User: The target is the RNA-binding protein KhpA from Chloroflexota: MDYKKLHDLLEFIAKGLVNDPESVKVDSSIEENTVHLKLSVATEDIGRVIGKQGRVANSIRHLLRAAASREGMQVIMDVVEPE

The starting binder is a nanobody, numbered sequentially along its chain: QVQLVESGGGLVQAGGSLRLSCAASGRTGGINIMGWFRQAPGKERDIVAAINAGSGSTYYADSVKGRFTISRDNAKNTVYLQMNSLKPEDTAVYYCNAMYYDDDEDDFYLSWGQGTQVTVSS

Structure prediction before any mutation:
Amino acid sequence: MDYKKLHDLLEFIAKGLVNDPESVKVDSSIEENTVHLKLSVATEDIGRVIGKQGRVANSIRHLLRAAASREGMQVIMDVVEPE
Amino acid sequence: QVQLVESGGGLVQAGGSLRLSCAASGRTGGINIMGWFRQAPGKERDIVAAINAGSGSTYYADSVKGRFTISRDNAKNTVYLQMNSLKPEDTAVYYCNAMYYDDDEDDFYLSWGQGTQVTVSS
């Protein structure tokens, strides 16, 4: 039930992958049994977190789903553009 | 390519301690994150702890906070998991993991070790 761990996990991973970890921001919310995570990174880092054909983003999603499954939860992650 | 070799697993009484080691070899210069996952029978593989290879920042699953400590020997590309106050529910195969991002290929690489069995008897 505590989805803060999914938020914290995504933030931890993203900060490890990007050139500007200070710009990493994760917004989280829960709807029923699904956690929604929005990952924002510096513009120059968007390609790093998405990867070719979305492969990096999908790898991150795989790790998040494993962690969410232990809690009986689903997770959706989107990479969003910064403002 | 990164190869990971775990060691230190075994059988231990509840309340006991074990220290797991994971040695990384091969193309280790680009490793971003190293960590430990575990898989109990009939369960999915679940994160235990991870460490940022650069900053040293750590992440712990709630179920192990205060009992497990992840650390890294930068000189040896080795990560450790000190497991104290072990409980029967900690019984699992423990896998070492390394996350590597290759700037030139714009690809994410995730390497796993073969796993080491930890069994905690009551």

However plausible, all structures and binding effects here are computed, not measured. In the first step, what does Asp107Ser+Phe108Trp do?

Reply: It gives a large predicted loss. In the binder's CDR3, Phe108 rests against the target's Leu17, Val56 and Ser59, and tryptophan gives up Ser59. Asp107 only grazes the target's Lys52, Arg55 and Val56, while serine grazes just Arg55. Removing an acid near basic residues may hurt, as may enlarging the ring.

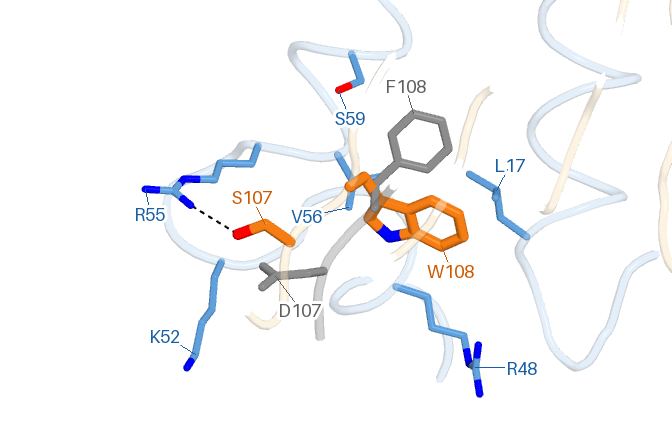
Asp107Ser+Phe108Trp near the target's Leu17, Arg55 and Val56, with old side chains gray, new ones orange and target residues blue. Dashes in these pictures mark polar contacts in a single prediction; the text goes by what most predictions agree on, which may be fewer bonds.

User: What about Ala50Pro+Asp107Tyr?

Reply: The predicted loss against the starting design is large. Proline in CDR2 keeps alanine's contact with the target's Phe12, but the binder's Asn52 loses its own. Tyr107 merely brushes the target's Lys52. Either proline's backbone constraints or the missing charge could be responsible.

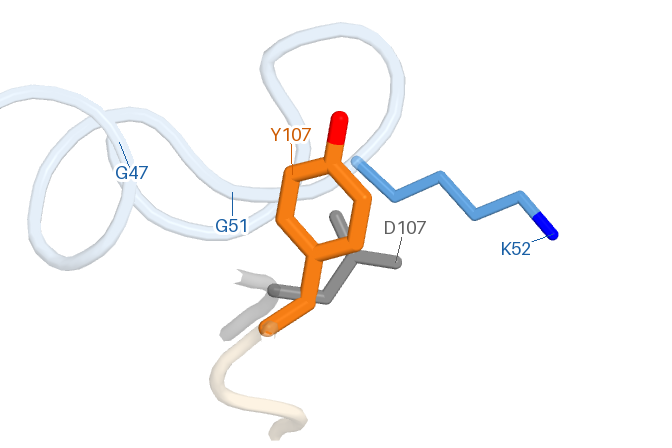
Asp107Tyr near the target's Gly51 and Lys52, with the old binder laid onto the new pose.

User: How does Tyr59Trp+Tyr101Trp fare?

Reply: It brings a predicted gain and becomes the current lead. In CDR2, Trp59 trades tyrosine's hydrogen bond to the target's Lys5 backbone for packing against that residue, and still covers the target's Asp8, Leu9 and Phe12. The backbone of the binder's Tyr60 now bonds to Lys5. In CDR3, Trp101 lies against the target's Arg48, as tyrosine does. Broader rings may cover these surfaces better, but neither mutation can take sole credit.

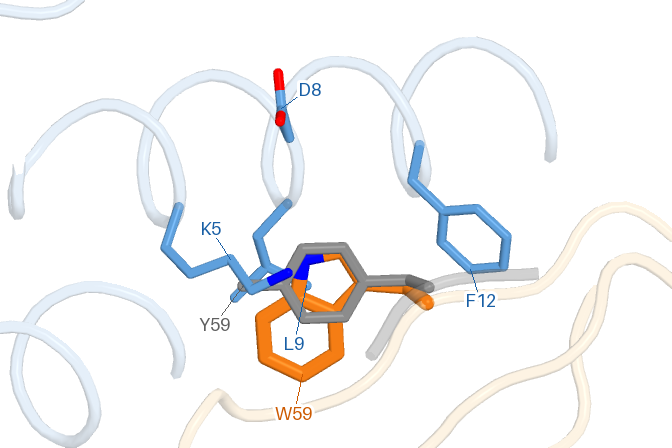
Tyr59Trp beside the target's Lys5, Asp8, Leu9 and Phe12.

User: What happens with Asp107Trp?

Reply: This mutation alone causes a large predicted loss. In the current lead, Asp107 sits against the target's Lys52 and forms a salt bridge with its Arg55. Tryptophan touches both, plus the target's Gly51, but cannot pair charges. The binder's Trp59 and Tyr60 also lose contacts with the target's Lys5. This basic patch seems to value a negative charge above extra surface.

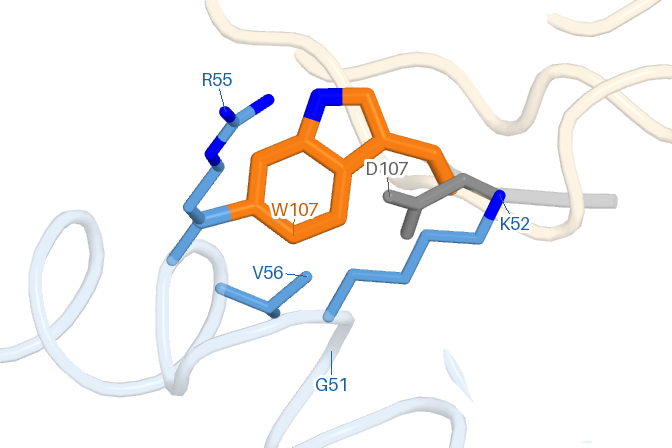
Asp107Trp among the target's Gly51, Lys52, Arg55 and Val56.

User: And Asn52Trp+Met99Asp?

Reply: A large predicted loss follows, and the variant cannot be placed reliably on the target. In the current lead, Asn52 in CDR2 contacts the target's Phe12, and Met99 in CDR3 its Leu17. Tryptophan might crowd the first site, and aspartate would bring a charge to a nonpolar neighbor, but there are no trustworthy new contacts to check.

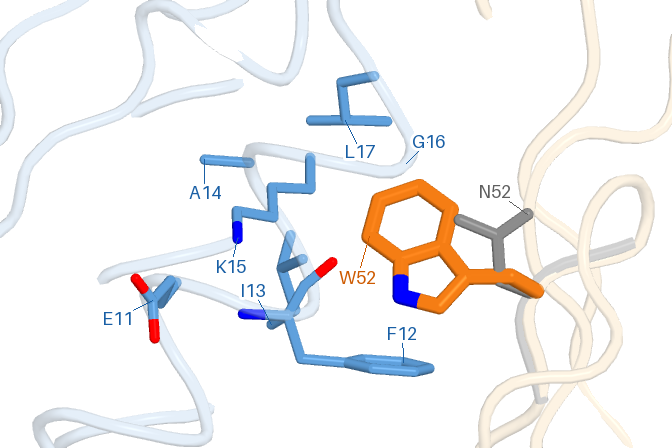
Asn52Trp near the target's Phe12, Lys15 and Gly16, with the variant laid onto the earlier design's pose.

User: What comes of Asn32Val+Ile51Tyr+Trp101Gln?

Reply: The result is a large predicted loss. In CDR1, Asn32 hydrogen-bonds to the target's Gly16 backbone, whereas valine has no polar side chain and leans on the target's Leu17. Gln101 retains little of tryptophan's contact with the target's Arg48. Position 51 in CDR2 hardly reaches the target's Phe12 either way. The lost bond and the lost ring are both plausible causes.

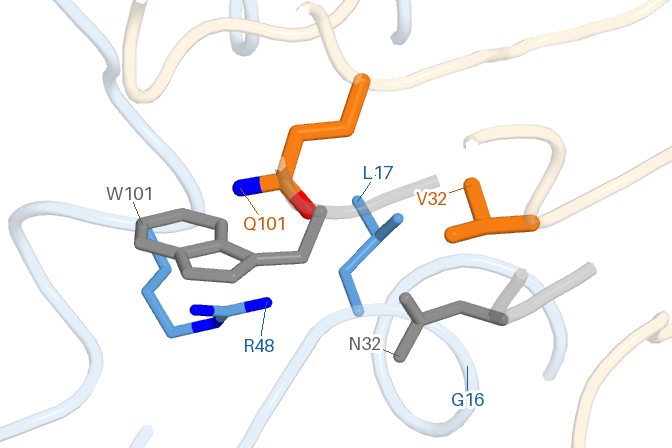
Asn32Val+Trp101Gln with the target's Gly16, Leu17 and Arg48.

User: What does Asn32Arg do?

Reply: It yields a predicted gain and is carried into the current lead. Where asparagine bonds to the backbone of the target's Gly16, arginine bonds to those of both Gly16 and Leu17. Its reach and multiple hydrogen-bond donors probably suit these backbone carbonyls, apparently outweighing the like charge of the target's nearby Arg48.

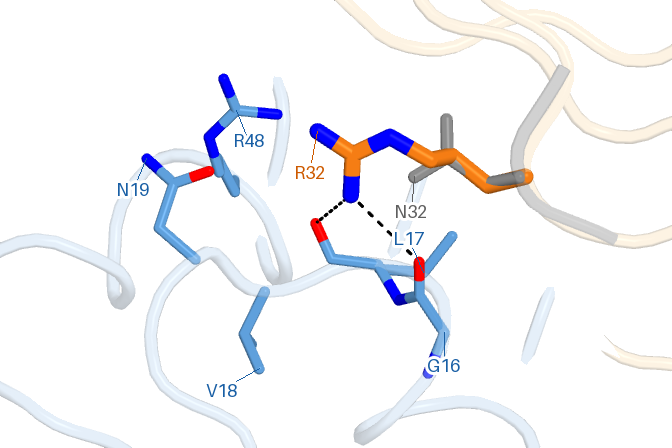
Asn32Arg beside the target's Gly16, Leu17 and Arg48.

User: How about Asn52Ile+Trp59Tyr+Tyr109Gln?

Reply: Predicted binding is about unchanged, so the current lead stays. Ile52 adds the target's Lys15 and Gly16 to asparagine's contact with Phe12. Tyr59 keeps the target's Leu9 and Phe12 but drops Lys5 and Asp8, and Gln109 in CDR3 loses most of tyrosine's contact with the target's Arg55. These changes may offset one another.

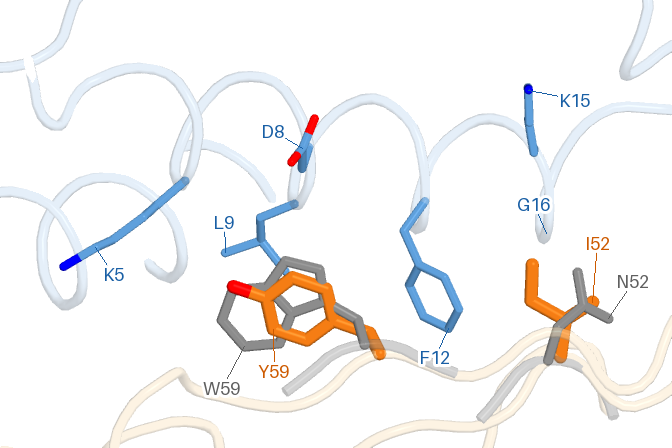
Asn52Ile+Trp59Tyr along the target's Leu9, Phe12, Lys15 and Gly16.

User: What is the effect of Trp101Glu+Asp106Phe+Asp107Ser?

Reply: Together they produce a large predicted loss. Glu101 replaces ring packing with a salt bridge to the target's Arg48. Phe106 also meets Arg48, whereas Asp106 only skims the target's Lys52. Ser107, however, makes no lasting contact, forfeiting aspartate's bond to the Lys52 backbone and its salt bridge with the target's Arg55. A new charge pair elsewhere in CDR3 does not appear to compensate.

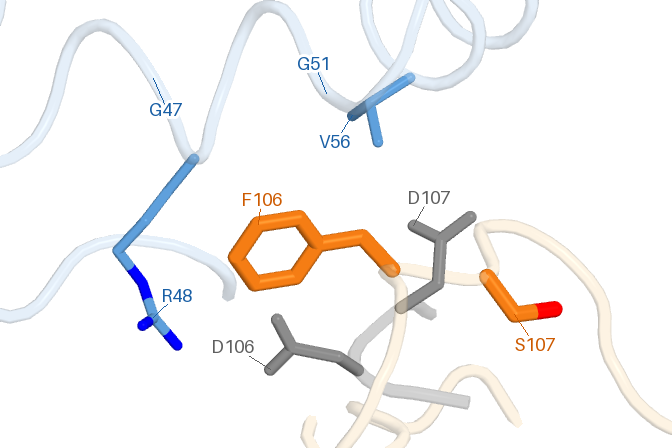
Asp106Phe+Asp107Ser near the target's Arg48, Gly51 and Val56, with the old binder laid onto the new pose.

User: And the step with Arg32Gln+Ala50Thr+Thr58Ser?

Reply: It shows a large predicted loss, and the binder shifts on the target. Gln32 touches the target's Leu17 without arginine's backbone bonds. Position 50 still meets the target's Phe12 and position 58 still grazes it, but the binder's Ile33 and Asn52 come off that ring. Lost hydrogen bonds or crowding by the branched Thr50 could explain the shift.

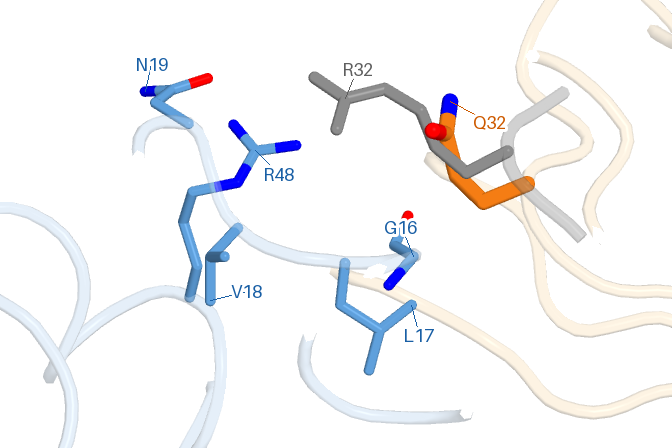
Arg32Gln beside the target's Gly16, Leu17 and Arg48.

User: What happens with Gly29Ser?

Reply: The prediction is essentially the same, and the mutation is not kept. Neither glycine nor serine at this CDR1 position has a persistent contact with the target, which fits the neutral result.

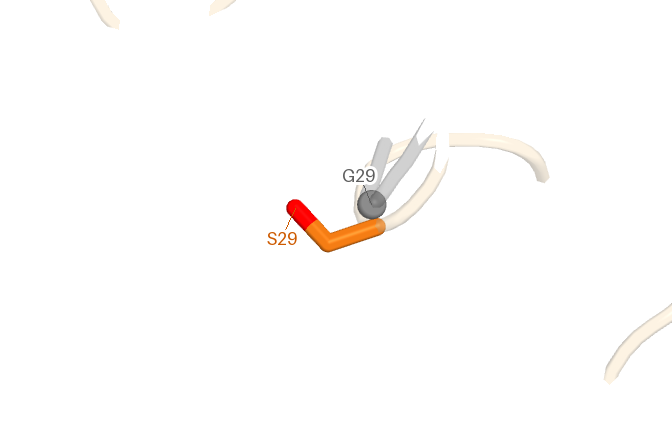
Gly29Ser, with no target residue close enough to be drawn.

User: How does Trp59Tyr+Tyr109Leu compare?

Reply: There is no clear predicted gain or loss, so the current lead stands. Tyr59 swaps packing against the target's Lys5 for a bond to its backbone, keeping the target's Asp8, Leu9 and Phe12. Leu109 lies against the target's Arg55, as tyrosine does. Both replacements seem to do much the same job as the originals.

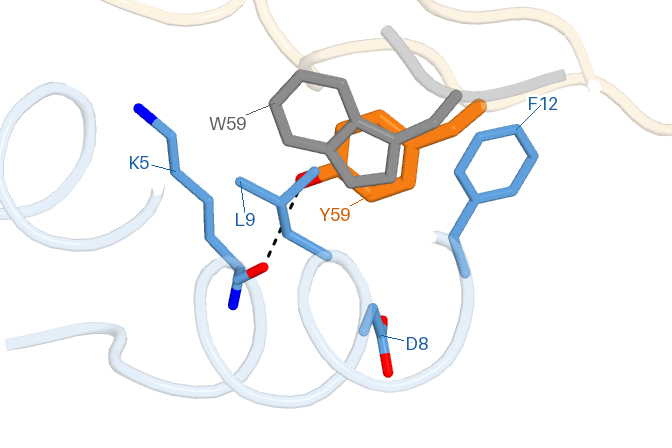
Trp59Tyr beside the target's Lys5, Asp8, Leu9 and Phe12.

User: What about Asp107Tyr+Leu110Ala?

Reply: This pair leads to a large predicted loss. Tyr107 contacts the target's Lys52 and Arg55 and even hydrogen-bonds to Arg55, but the salt bridge and the bond to the Lys52 backbone are gone. Ala110 in CDR3 gives up only a glancing contact with the target's Ser59. Given the result for Asp107Trp alone, position 107 is the likelier cause.

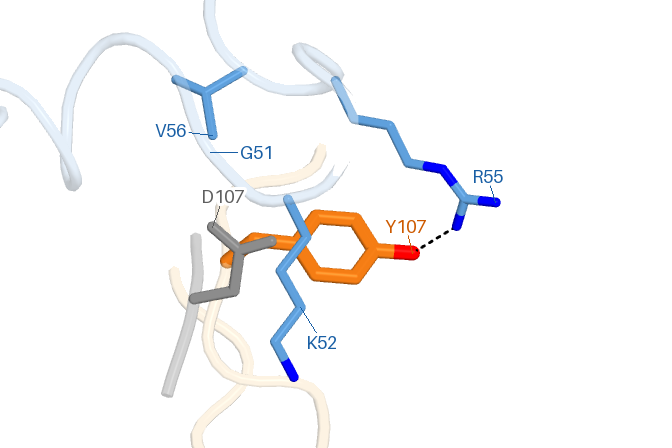
Asp107Tyr among the target's Gly51, Lys52, Arg55 and Val56.

User: What comes of Trp59Tyr+Met99Ile+Leu110Glu?

Reply: A predicted gain makes this the current lead, with all three mutations kept. Tyr59 holds the target's Asp8, Leu9 and Phe12 but not Lys5. Ile99 touches the target's Leu17 less than methionine does, and Glu110 loses leucine's faint contact with the target's Ser59 without finding a steady partner. The contacts do not explain the gain.

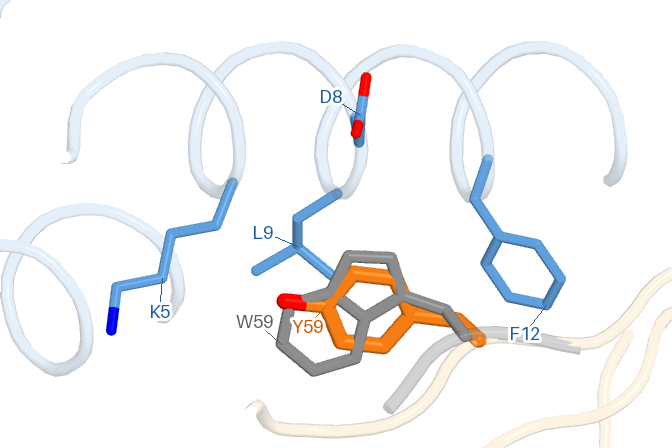
Trp59Tyr with the target's Lys5, Asp8, Leu9 and Phe12.

User: What does Tyr59Ser+Glu105Asp do?

Reply: It registers a predicted loss. Ser59 keeps the target's Phe12 but no longer reaches its Asp8 or Leu9. In CDR3, Asp105 preserves glutamate's hydrogen bond to the target's Lys52, which is made through the binder's backbone. That points to the missing ring at 59, although the mutations are not separated.

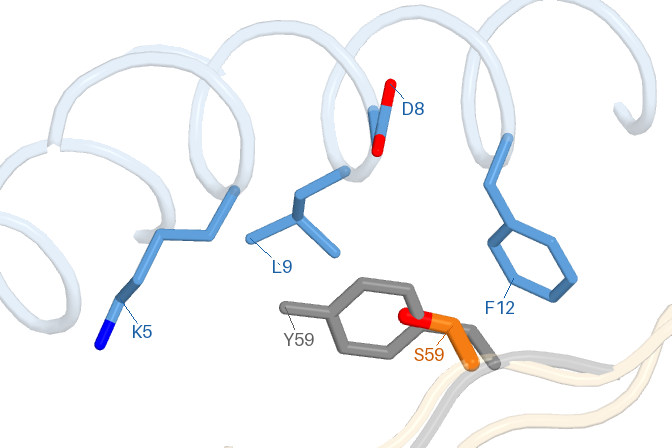
Tyr59Ser beside the target's Lys5, Asp8, Leu9 and Phe12.

User: And Phe108Ala?

Reply: The predicted loss is large. In the current lead, Phe108 nestles against the target's Leu17, Arg48 and Val56, and its backbone bonds to the target's Arg55. Alanine manages only a light touch on Val56. The ring probably fills a largely nonpolar site that a methyl group leaves empty.

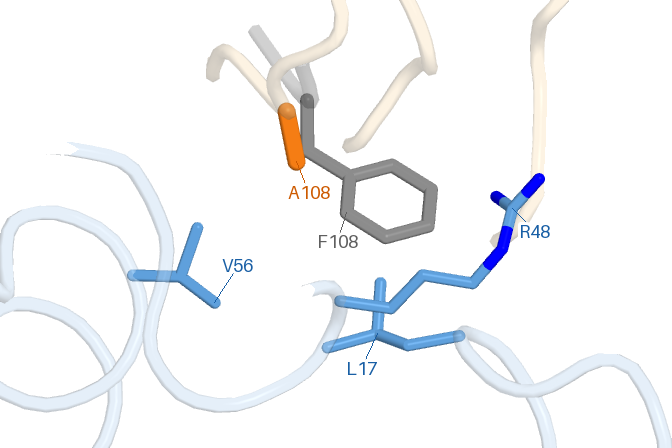
Phe108Ala among the target's Leu17, Arg48 and Val56.

User: How does Ser57Val+Tyr59Trp fare?

Reply: Predicted binding stays about level, and neither mutation is kept. Val57 in CDR2 settles against the target's Phe12, which serine only brushes, while Trp59 covers the same target residues as tyrosine: Asp8, Leu9 and Phe12. More nonpolar bulk here seems to add little.

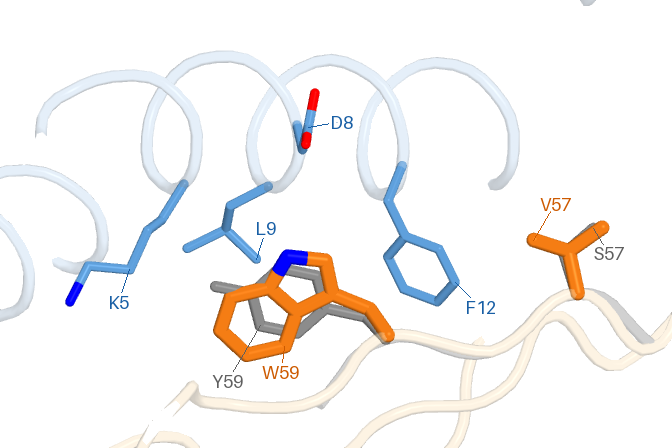
Ser57Val+Tyr59Trp near the target's Asp8, Leu9 and Phe12.

User: What is the effect of Arg32Ile+Asn52Tyr+Asp107Gly?

Reply: It gives a large predicted loss, with no dependable model of the complex. In the current lead, Arg32 lies near the target's Arg48, Asn52 skims its Phe12, Lys15 and Gly16, and Asp107 grips its Lys52 and Arg55. Removing that aspartate fits the earlier losses, but the other mutations may contribute.

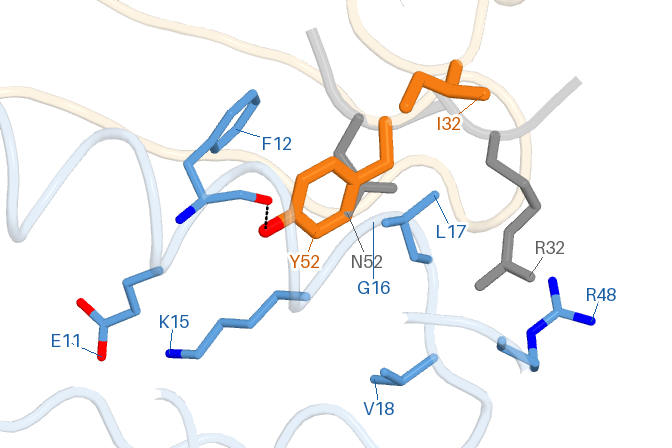
Arg32Ile+Asn52Tyr near the target's Phe12, Gly16, Leu17 and Arg48.

User: Which design is best overall, and what does this target want from a binder?

Reply: The best carries Asn32Arg+Met99Ile+Tyr101Trp+Leu110Glu, with position 59 back at tyrosine. It shows a large predicted gain over the start, and its interface is modelled with confidence.

Its sequence is: QVQLVESGGGLVQAGGSLRLSCAASGRTGGIRIMGWFRQAPGKERDIVAAINAGSGSTYYADSVKGRFTISRDNAKNTVYLQMNSLKPEDTAVYYCNAIYWDDDEDDFYESWGQGTQVTVSS

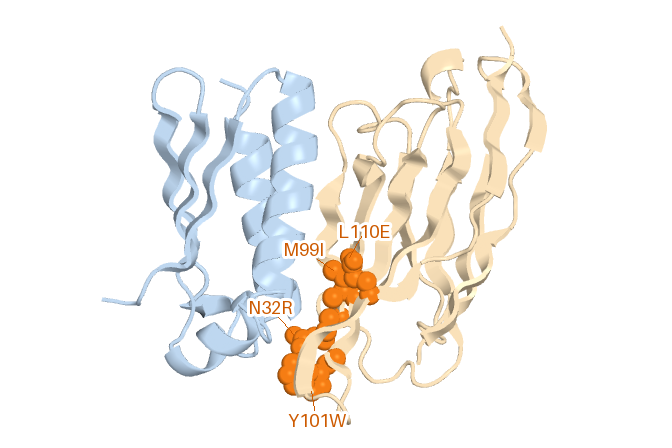
The whole final complex, with the target pale blue, the binder pale orange and side chains that differ from the start as orange spheres.

The predictions most clearly favor two anchors in CDR3: aspartate at 107, facing the target's Lys52 and Arg55, and phenylalanine at 108, against its Leu17, Arg48 and Val56. A single mutation at either is enough for a large predicted loss. They also favor an aromatic ring at 101 against the target's Arg48, and tyrosine or tryptophan at 59 along the helix bearing its Asp8, Leu9 and Phe12, though that evidence comes from combined mutations.

Arginine is favored over asparagine at binder position 32, although its backbone bonds do not persist in the final model. The binder's Ile33 and Ala50 cover the target's Phe12. From the framework, Phe37 meets the target's Leu63, while Asp46 and Asp62 pair with the target's Arg70 and Lys5. The binder's Ile99 and Glu110 accompany a predicted gain but have no clear role.

The predictions argue against trading the charge at binder position 107 for bulk or a small neutral residue, and against shrinking 108. More tentatively, they disfavor removing the rings at 59 and 101, replacing the alanine at 50, or placing a large aromatic at 52.